Designing a minibinder for a FeoA-like protein

The target is a ferrous iron transporter FeoA-like domain-containing protein from Pleurocapsales: MLVQTNIKELSMGSVATVVGFDKVYGGYIGKLLAKGLTPGTTFTVLNLTLPGSEIAIMLPEKIVKLSKPEVDALCIEEIKEEEV

The starting design is a 64-residue minibinder with two helices: GDDGRSAAARARREHYLRIFRKQARFLERELRELRDSDDAAERRRVERVLRILTAKIERVAARQ

This is the structural model for those sequences.
């Protein structure tokens, strides 16, 4: 069973899928889409310890940095290998 | 009951293995480009993530 979780609760090397966006942070949805974070996109966490609470993730063809409000706007589902 | 569900579970596993392997190959490419970089911390970080993904691939693939 896959459960929605905050990206900050993941570990380096964790894999997750974008399932949607939080409308409370609606002003950041366009920025996320421009960065390639569309529903169904799978990514891997690269760095949770960047300055300014930024998070680096890897999409299939690029590395993206997310600000704190962008992280808060993402709804994601972790892909745990024991569930695959 | 597990015939249709077992096939769906296997298909899901193969789908995620393809994703993990694609991401691992991308990181291998990034690591080659980082070989000439002055940023040793970024190089080490990419190496660590590649190791983690490779281990995930091996564990998932072994569970046939």
């Amino acid at each position: 069973m896959l459960v929605q979780t905050n990206i900050k609760e993941l570990s380096m090397g964790s894999v997750a899928t974008v399932v949607g966006f939080d409308k409370v942070y609606g002003g950041y949805i366009g920025k996320l889409l421009a960065k390639g974070l569309t529903p169904g996109t799978t990514f891997t966490v690269l760095n949770l310890t960047l300055p300014g609470s930024e998070i680096a993730i890897m999409l299939p063809e690029k590395i993206v940095k997310l600000s704190k409000p962008e992280v808060d706007a993402l709804c994601i589902e972790e892909i745990k290998e024991e569930e695959v | 009951g597990d015939d249709g569900r077992s096939a769906a579970a296997r298909a899901r596993r193969e789908h995620y293995l393809r994703i993990f392997r694609k991401q691992a190959r991308f990181l291998e490419r990034e690591l080659r480009e980082l070989r000439d970089s002055d940023d040793a911390a970024e190089r080490r970080r990419v190496e660590r993530v590649l190791r983690i993904l490779t281990a995930k691939i091996e564990r998932v693939a072994a569970r046939q």

The target site combines nonpolar strand residues (V15, L46, M58, I63) with polar ones (T42, T44, N47) and tiny G13. Loops contribute M12, P60, E61 and the stretch from I79 to E82. All structures and binding effects described here are predicted by computation, not measured in a laboratory.

Problem: Round 1 makes the mutation K22R in the binder's first helix. What comes of exchanging one positive side chain for another?

Solution: Predicted binding is about the same. Neither version settles into a reliable pose, so there are no contacts to compare. The starting design remains the running best.

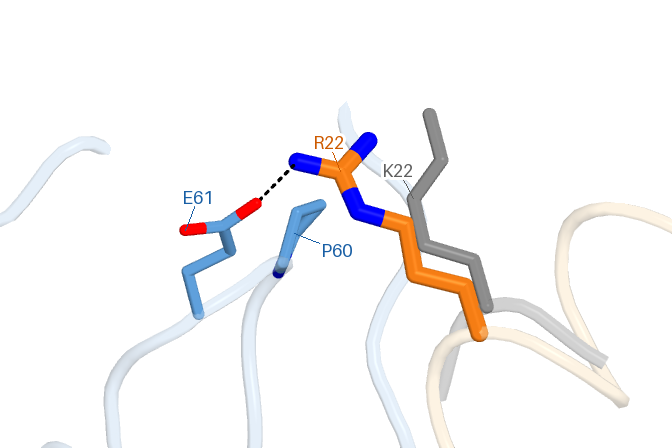
K22R is shown near target P60 and E61, with the old side chain gray, the new one orange and target residues blue. Throughout, dashed lines are the polar contacts of just the one model drawn; the text counts only contacts that most of the models share.

Problem: Round 2 tries Y16H in the first helix. How does a smaller ring fare?

Solution: The predicted gain is large, and Y16H is carried forward. The binder now takes a definite position, with H16 against target I79 and V84. Histidine may fit a space that cannot accommodate tyrosine.

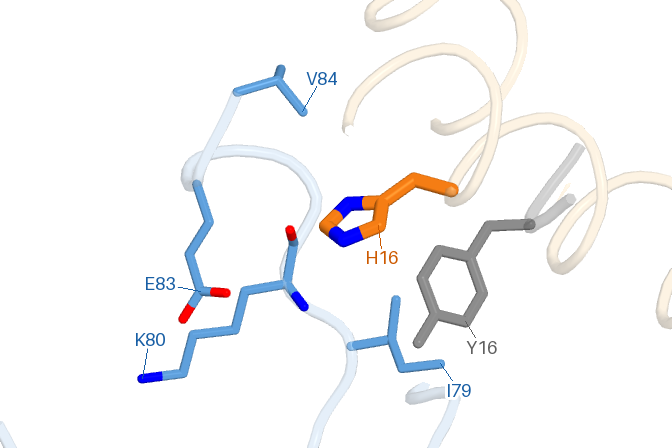
Y16H is shown with target I79, K80, E83 and V84.

Problem: Round 3 combines F26Y in the first helix with R48E, V49L and L53I in the second. What is their joint effect?

Solution: This is a far poorer predicted binder, and the set is dropped. Previously, binder F26 meets target M58 and P60, R48 meets M12, V49 meets M12 and L46, and L53 grazes V15. Afterwards no dependable pose remains. This round alone cannot divide the blame among the mutations.

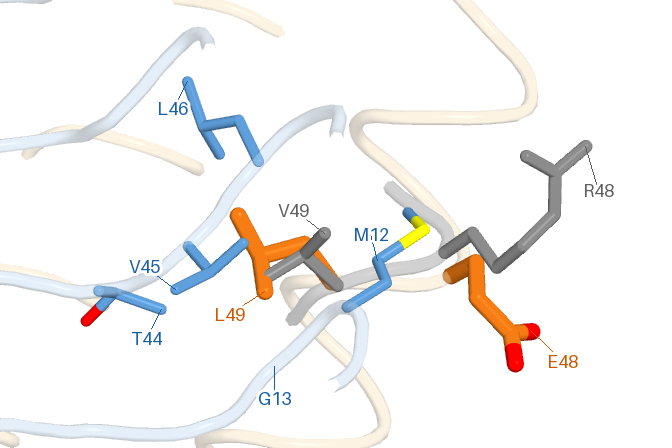
V49L and R48E are shown with target M12, G13, T44 and L46.

Problem: Round 4 makes R45S in the second helix. What happens when a long, charged side chain becomes short and neutral?

Solution: The modelled interface improves, and R45S joins the running best. Arginine lies against target M12, L46 and N47, which serine only brushes. Elsewhere, binder Q23 gains target V15 and binder E42 gains target I63, while binder R12 leaves V84. Removing bulk may let the helices settle more comfortably.

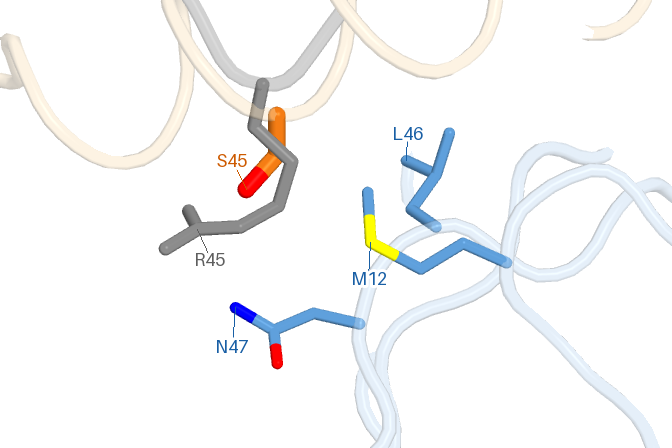
R45S is shown with target M12, L46 and N47.

Problem: Round 5 puts Q23V in the first helix. Does a branched, nonpolar residue suit this position?

Solution: The predicted loss is large, so Q23 stays. Glutamine contacts target V15 and T42 and hydrogen-bonds to T44. Valine only rests against T44, although binder V49 gains target G13. Valine branches close to the backbone, which may fit poorly here and is generally unfavorable in helices.

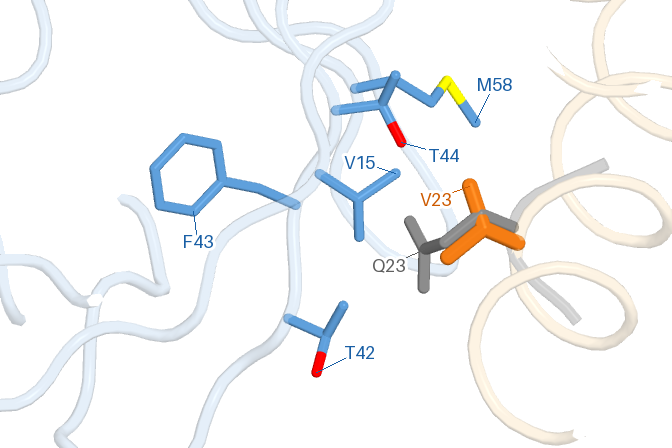
Q23V is shown with target V15, T42 and T44.

Problem: Round 6 tests F26Y alone. Does an added hydroxyl matter?

Solution: The predicted effect is neutral, and the running best stands. Both rings lie against target P60, while binder R63 loses a hydrogen bond to the backbone of target E81. Tyrosine seems tolerated, making it an unlikely sole cause of the loss in round 3.

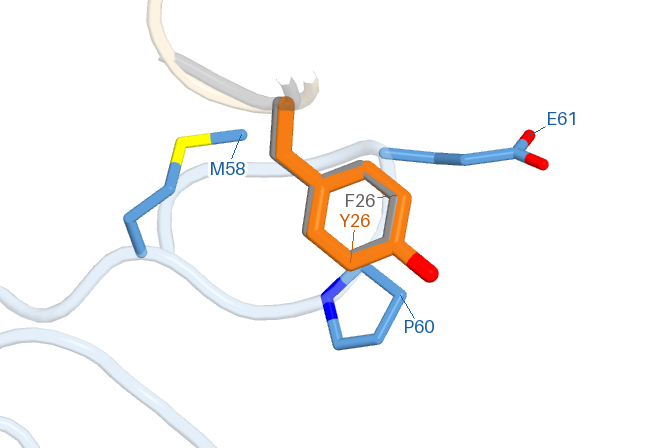
F26Y is shown with target M58, P60 and E61.

Problem: Round 7 makes H16F. How does a nonpolar ring compare with histidine?

Solution: The design is predicted to bind far more weakly, and H16 is retained. Histidine touches target I79 and hydrogen-bonds to the backbone of K80, whereas phenylalanine leaves the binder's placement uncertain. Tyrosine behaves similarly, suggesting that six-membered rings fit badly here.

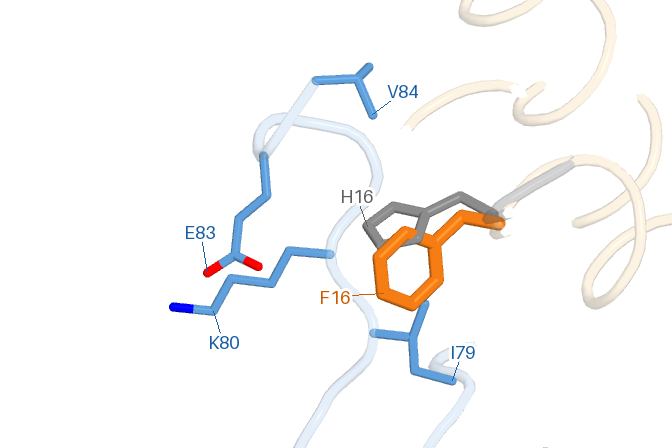
H16F is laid onto the earlier design's pose, beside target I79, K80, E83 and V84.

Problem: Round 8 isolates V49L in the second helix. What difference does one more carbon make?

Solution: The modelled interface deteriorates sharply, so V49 stays. Valine nestles against target M12 and L46, but with leucine no trustworthy pose emerges. The space is probably too snug for a longer side chain, and this mutation could be enough to explain round 3.

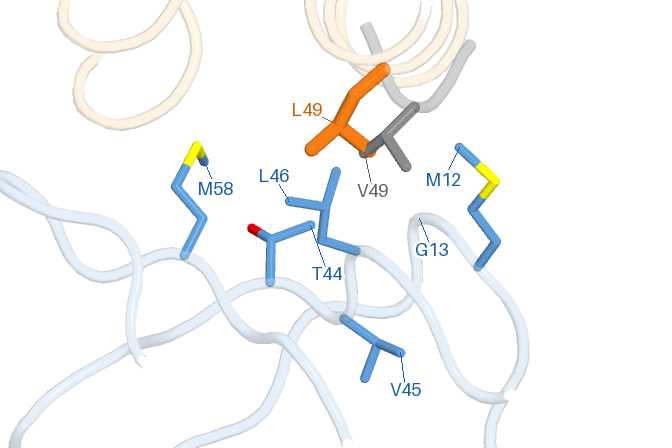
V49L is shown with target M12, G13, T44 and L46.

Problem: Round 9 tries H16L. What happens without a ring at this position?

Solution: The result is a better predicted binder and becomes the running best. Leucine contacts target E81, replacing histidine's contact with I79 and hydrogen bond to the K80 backbone. Binder K56 also loses its hydrogen bond to the backbone of target G13. These contacts do not readily explain the gain, though leucine's flexibility and preference for helices may help.

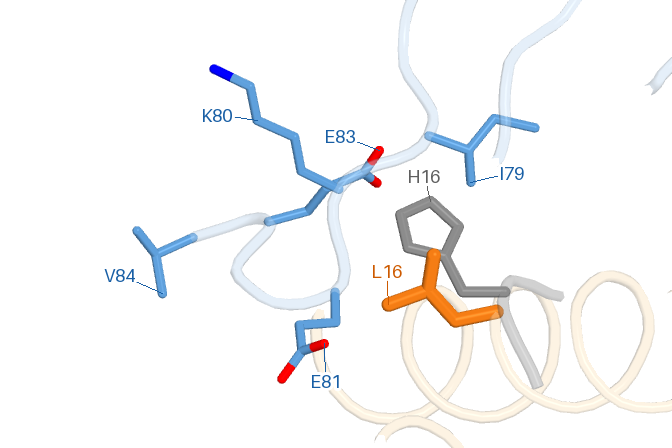
H16L is shown with target I79, K80 and E81.

Problem: Round 10 places E30F in the first helix. How does an aromatic ring fare in place of an acid?

Solution: The predicted effect is strongly negative, and the running best is unchanged. Phenylalanine keeps glutamate's contacts with target M58 and I63 and adds E61 and K62, while binder Q23 gains M58. Broader contact does not explain the loss; perhaps the ring fits awkwardly among its present neighbors.

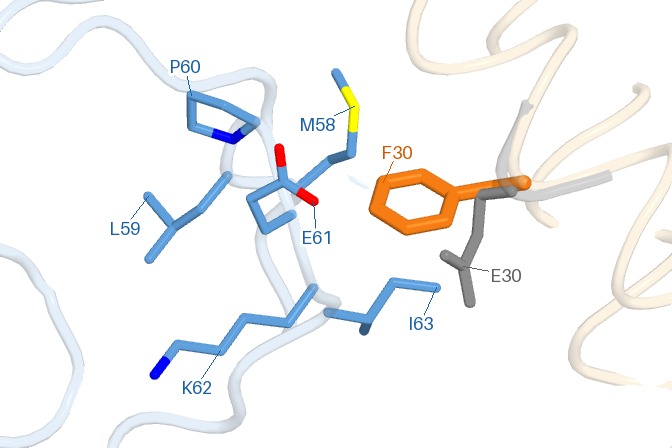
E30F is shown with target M58, E61, K62 and I63.

Problem: Round 11 combines D2F in the binder's opening loop with F26T, L27A and E30F in the first helix. What do they do together?

Solution: There is a predicted gain, and all four are carried forward. Binder position 2 has no lasting target contact before or after. The smaller T26 still meets target M58 and P60, A27 still meets M58, and F30 again adds E61 and K62 to M58 and I63. Binder R29 gains a hydrogen bond to the target's P60 backbone and binder I52 reaches G13, while Q23 leaves target T42. Shrinking positions 26 and 27 may make room for F30, but no single mutation can be credited.

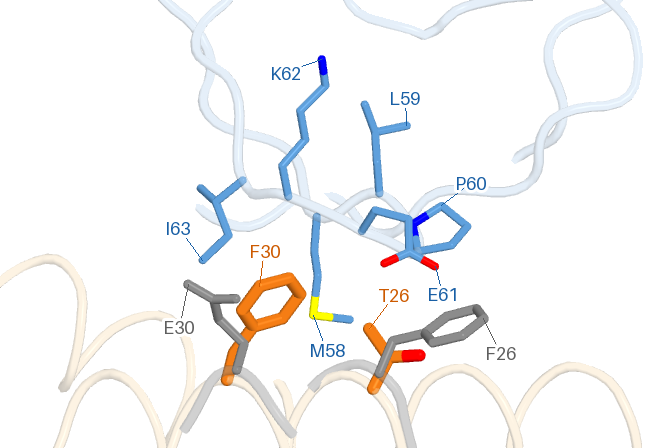
E30F and F26T are shown with target M58, P60, E61, K62 and I63.

Problem: Round 12 makes S45F in the second helix. What does a large hydrophobic side chain do here?

Solution: A large predicted loss follows, so S45 stays. Serine skims target M12, L46 and N47, while phenylalanine presses against L46, N47 and I63, and the binder shifts. Binder L16 trades target E81 for V84, I19 trades I79 for T42, F20 loses I79, and R13 gains V84. Together with the arginine result, this suggests that bulk here disturbs how the binder sits.

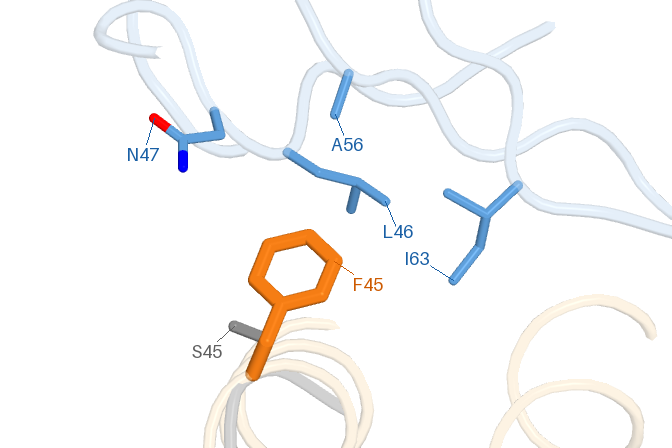
S45F is shown with target L46, N47, A56 and I63, with the old binder laid onto the new pose.

Problem: Round 13 tries Q23A. What comes of trimming this side chain to a methyl group?

Solution: Predicted binding hardly changes, and Q23 is kept. Alanine gives up the contact with target V15 and the hydrogen bond to T44, only grazing T44 and M58. That bond therefore seems dispensable, and its absence is unlikely to explain valine's result.

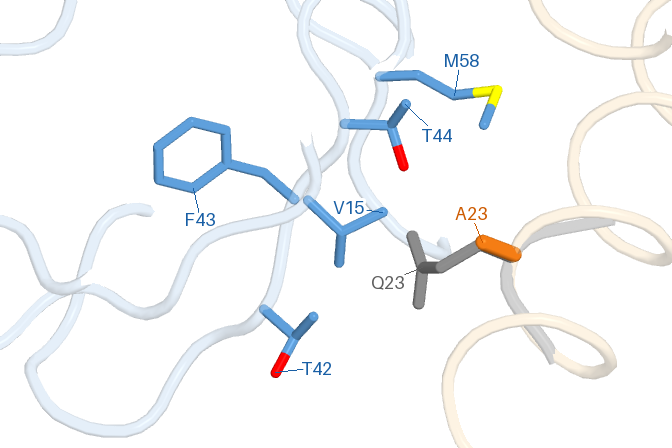
Q23A is shown with target V15, T44 and M58.

Problem: Round 14 makes R63L in the binder's tail. Does removing this positive charge matter?

Solution: The modelled interface is about as good as before, and the running best holds. Arginine lightly touches target E81 and E82, and leucine is similarly loose beside E82 and V84. Such glancing contacts probably contribute little.

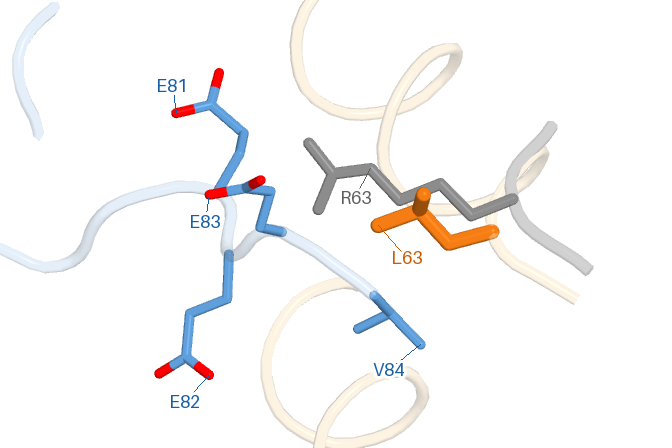
R63L is shown with target E81, E82 and V84.

Problem: Round 15 introduces I52M in the second helix. How does an unbranched side chain compare?

Solution: There is no clear predicted gain or loss, so I52 remains. Both residues lie against target M12 and G13, a patch that appears to accept either hydrophobic shape.

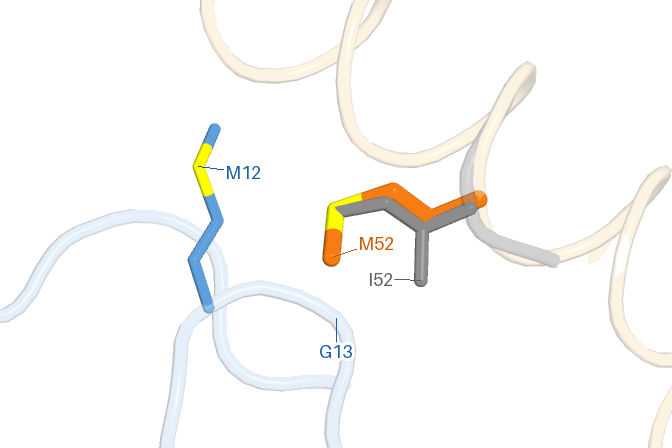
I52M is shown with target M12 and G13.

Problem: Round 16 tests Q23L. What does a nonpolar residue of roughly glutamine's size do?

Solution: The variant is predicted to bind more weakly and is set aside. Leucine keeps target V15 and adds M58 but cannot hydrogen-bond to T44. Binder V49 also exchanges target G13 for T44. Since alanine is tolerated, branched nonpolar bulk is the likelier difficulty for both leucine and valine.

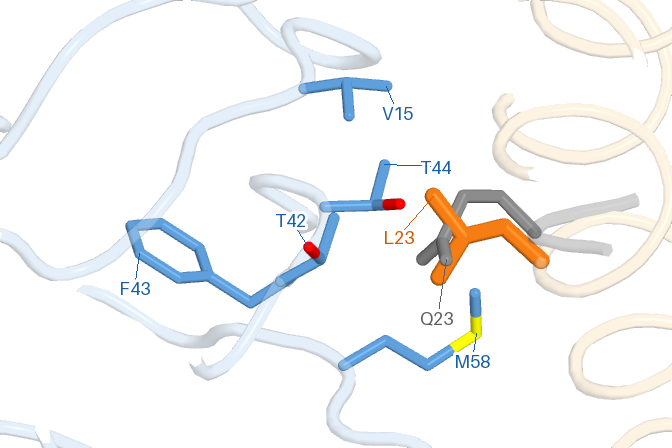
Q23L is shown with target V15, T44 and M58.

Problem: Round 17 makes F2L in the opening loop. Does the ring there matter?

Solution: The predicted effect is negligible, and F2 stays. Neither residue holds a persistent contact with the target, consistent with a position outside the interface.

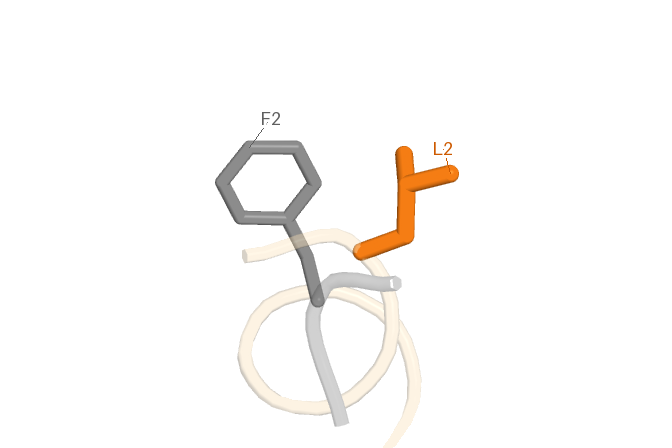
F2L is shown, with no target residue close enough to be drawn.

Problem: Round 18 combines I19Q and F30A in the first helix with E42T and R59I in the second. How does this set fare?

Solution: The modelled interface deteriorates greatly, and none is kept. Binder position 19 moves from target I79 to T42. Where F30 covers target M58, E61, K62 and I63, alanine merely brushes I63. E42T loses target I63, and R59I removes a salt bridge to target E81. The binder shifts: its L16 trades E81 for I79, its F20 loses both, its K22 meets P60, and its Q23 hydrogen-bonds to the T42 backbone. Lost packing and charge pairing may both contribute, but their shares cannot be separated.

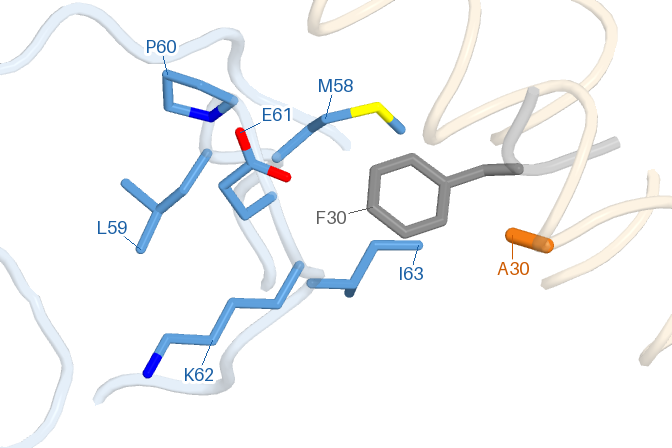
F30A is shown with target M58, E61, K62 and I63.

The overall best design comes from round 11 and carries D2F, Y16L, F26T, L27A, E30F and R45S. It is a far better predicted binder than the start, with a confidently modelled interface.

Its sequence is: GFDGRSAAARARREHLLRIFRKQARTAERFLRELRDSDDAAERRSVERVLRILTAKIERVAARQ

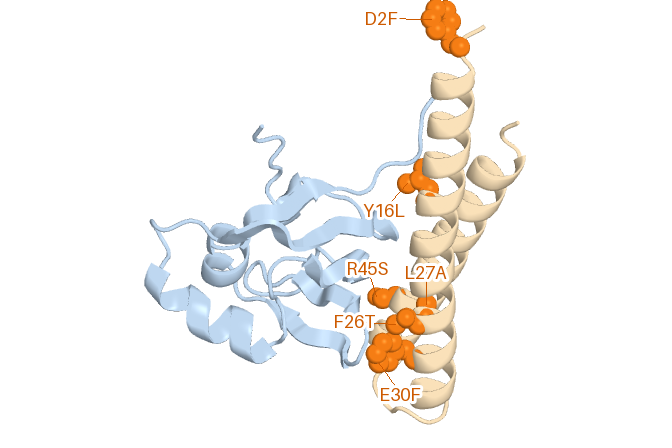
The whole final complex shows the target in pale blue and the binder in pale orange, with side chains that differ from the start as orange spheres.

Along the binder's first helix, the predictions favor leucine at 16 beside target E81, with histidine second and tyrosine and phenylalanine to be avoided. Hydrophobic I19 and F20 cover target I79, though neither is tested alone. Binder position 23, facing target V15 and T44, accepts glutamine or alanine, while leucine and especially valine bring predicted losses. F30 spans target M58 and E61 to I63, but is favored only in the combination that includes the smaller T26 and A27.

Along the second helix, the predictions favor a small residue such as serine at 45 and valine over leucine at 49, both near target M12 and L46. Binder position 52 takes isoleucine or methionine. Positive K56 and R59 form salt bridges to target E81, though their individual worth is untested, and binder positions 2 and 63 seem to matter little. Overall, the predictions favor closely fitted, largely nonpolar packing, without excess bulk at binder positions 16, 45 and 49.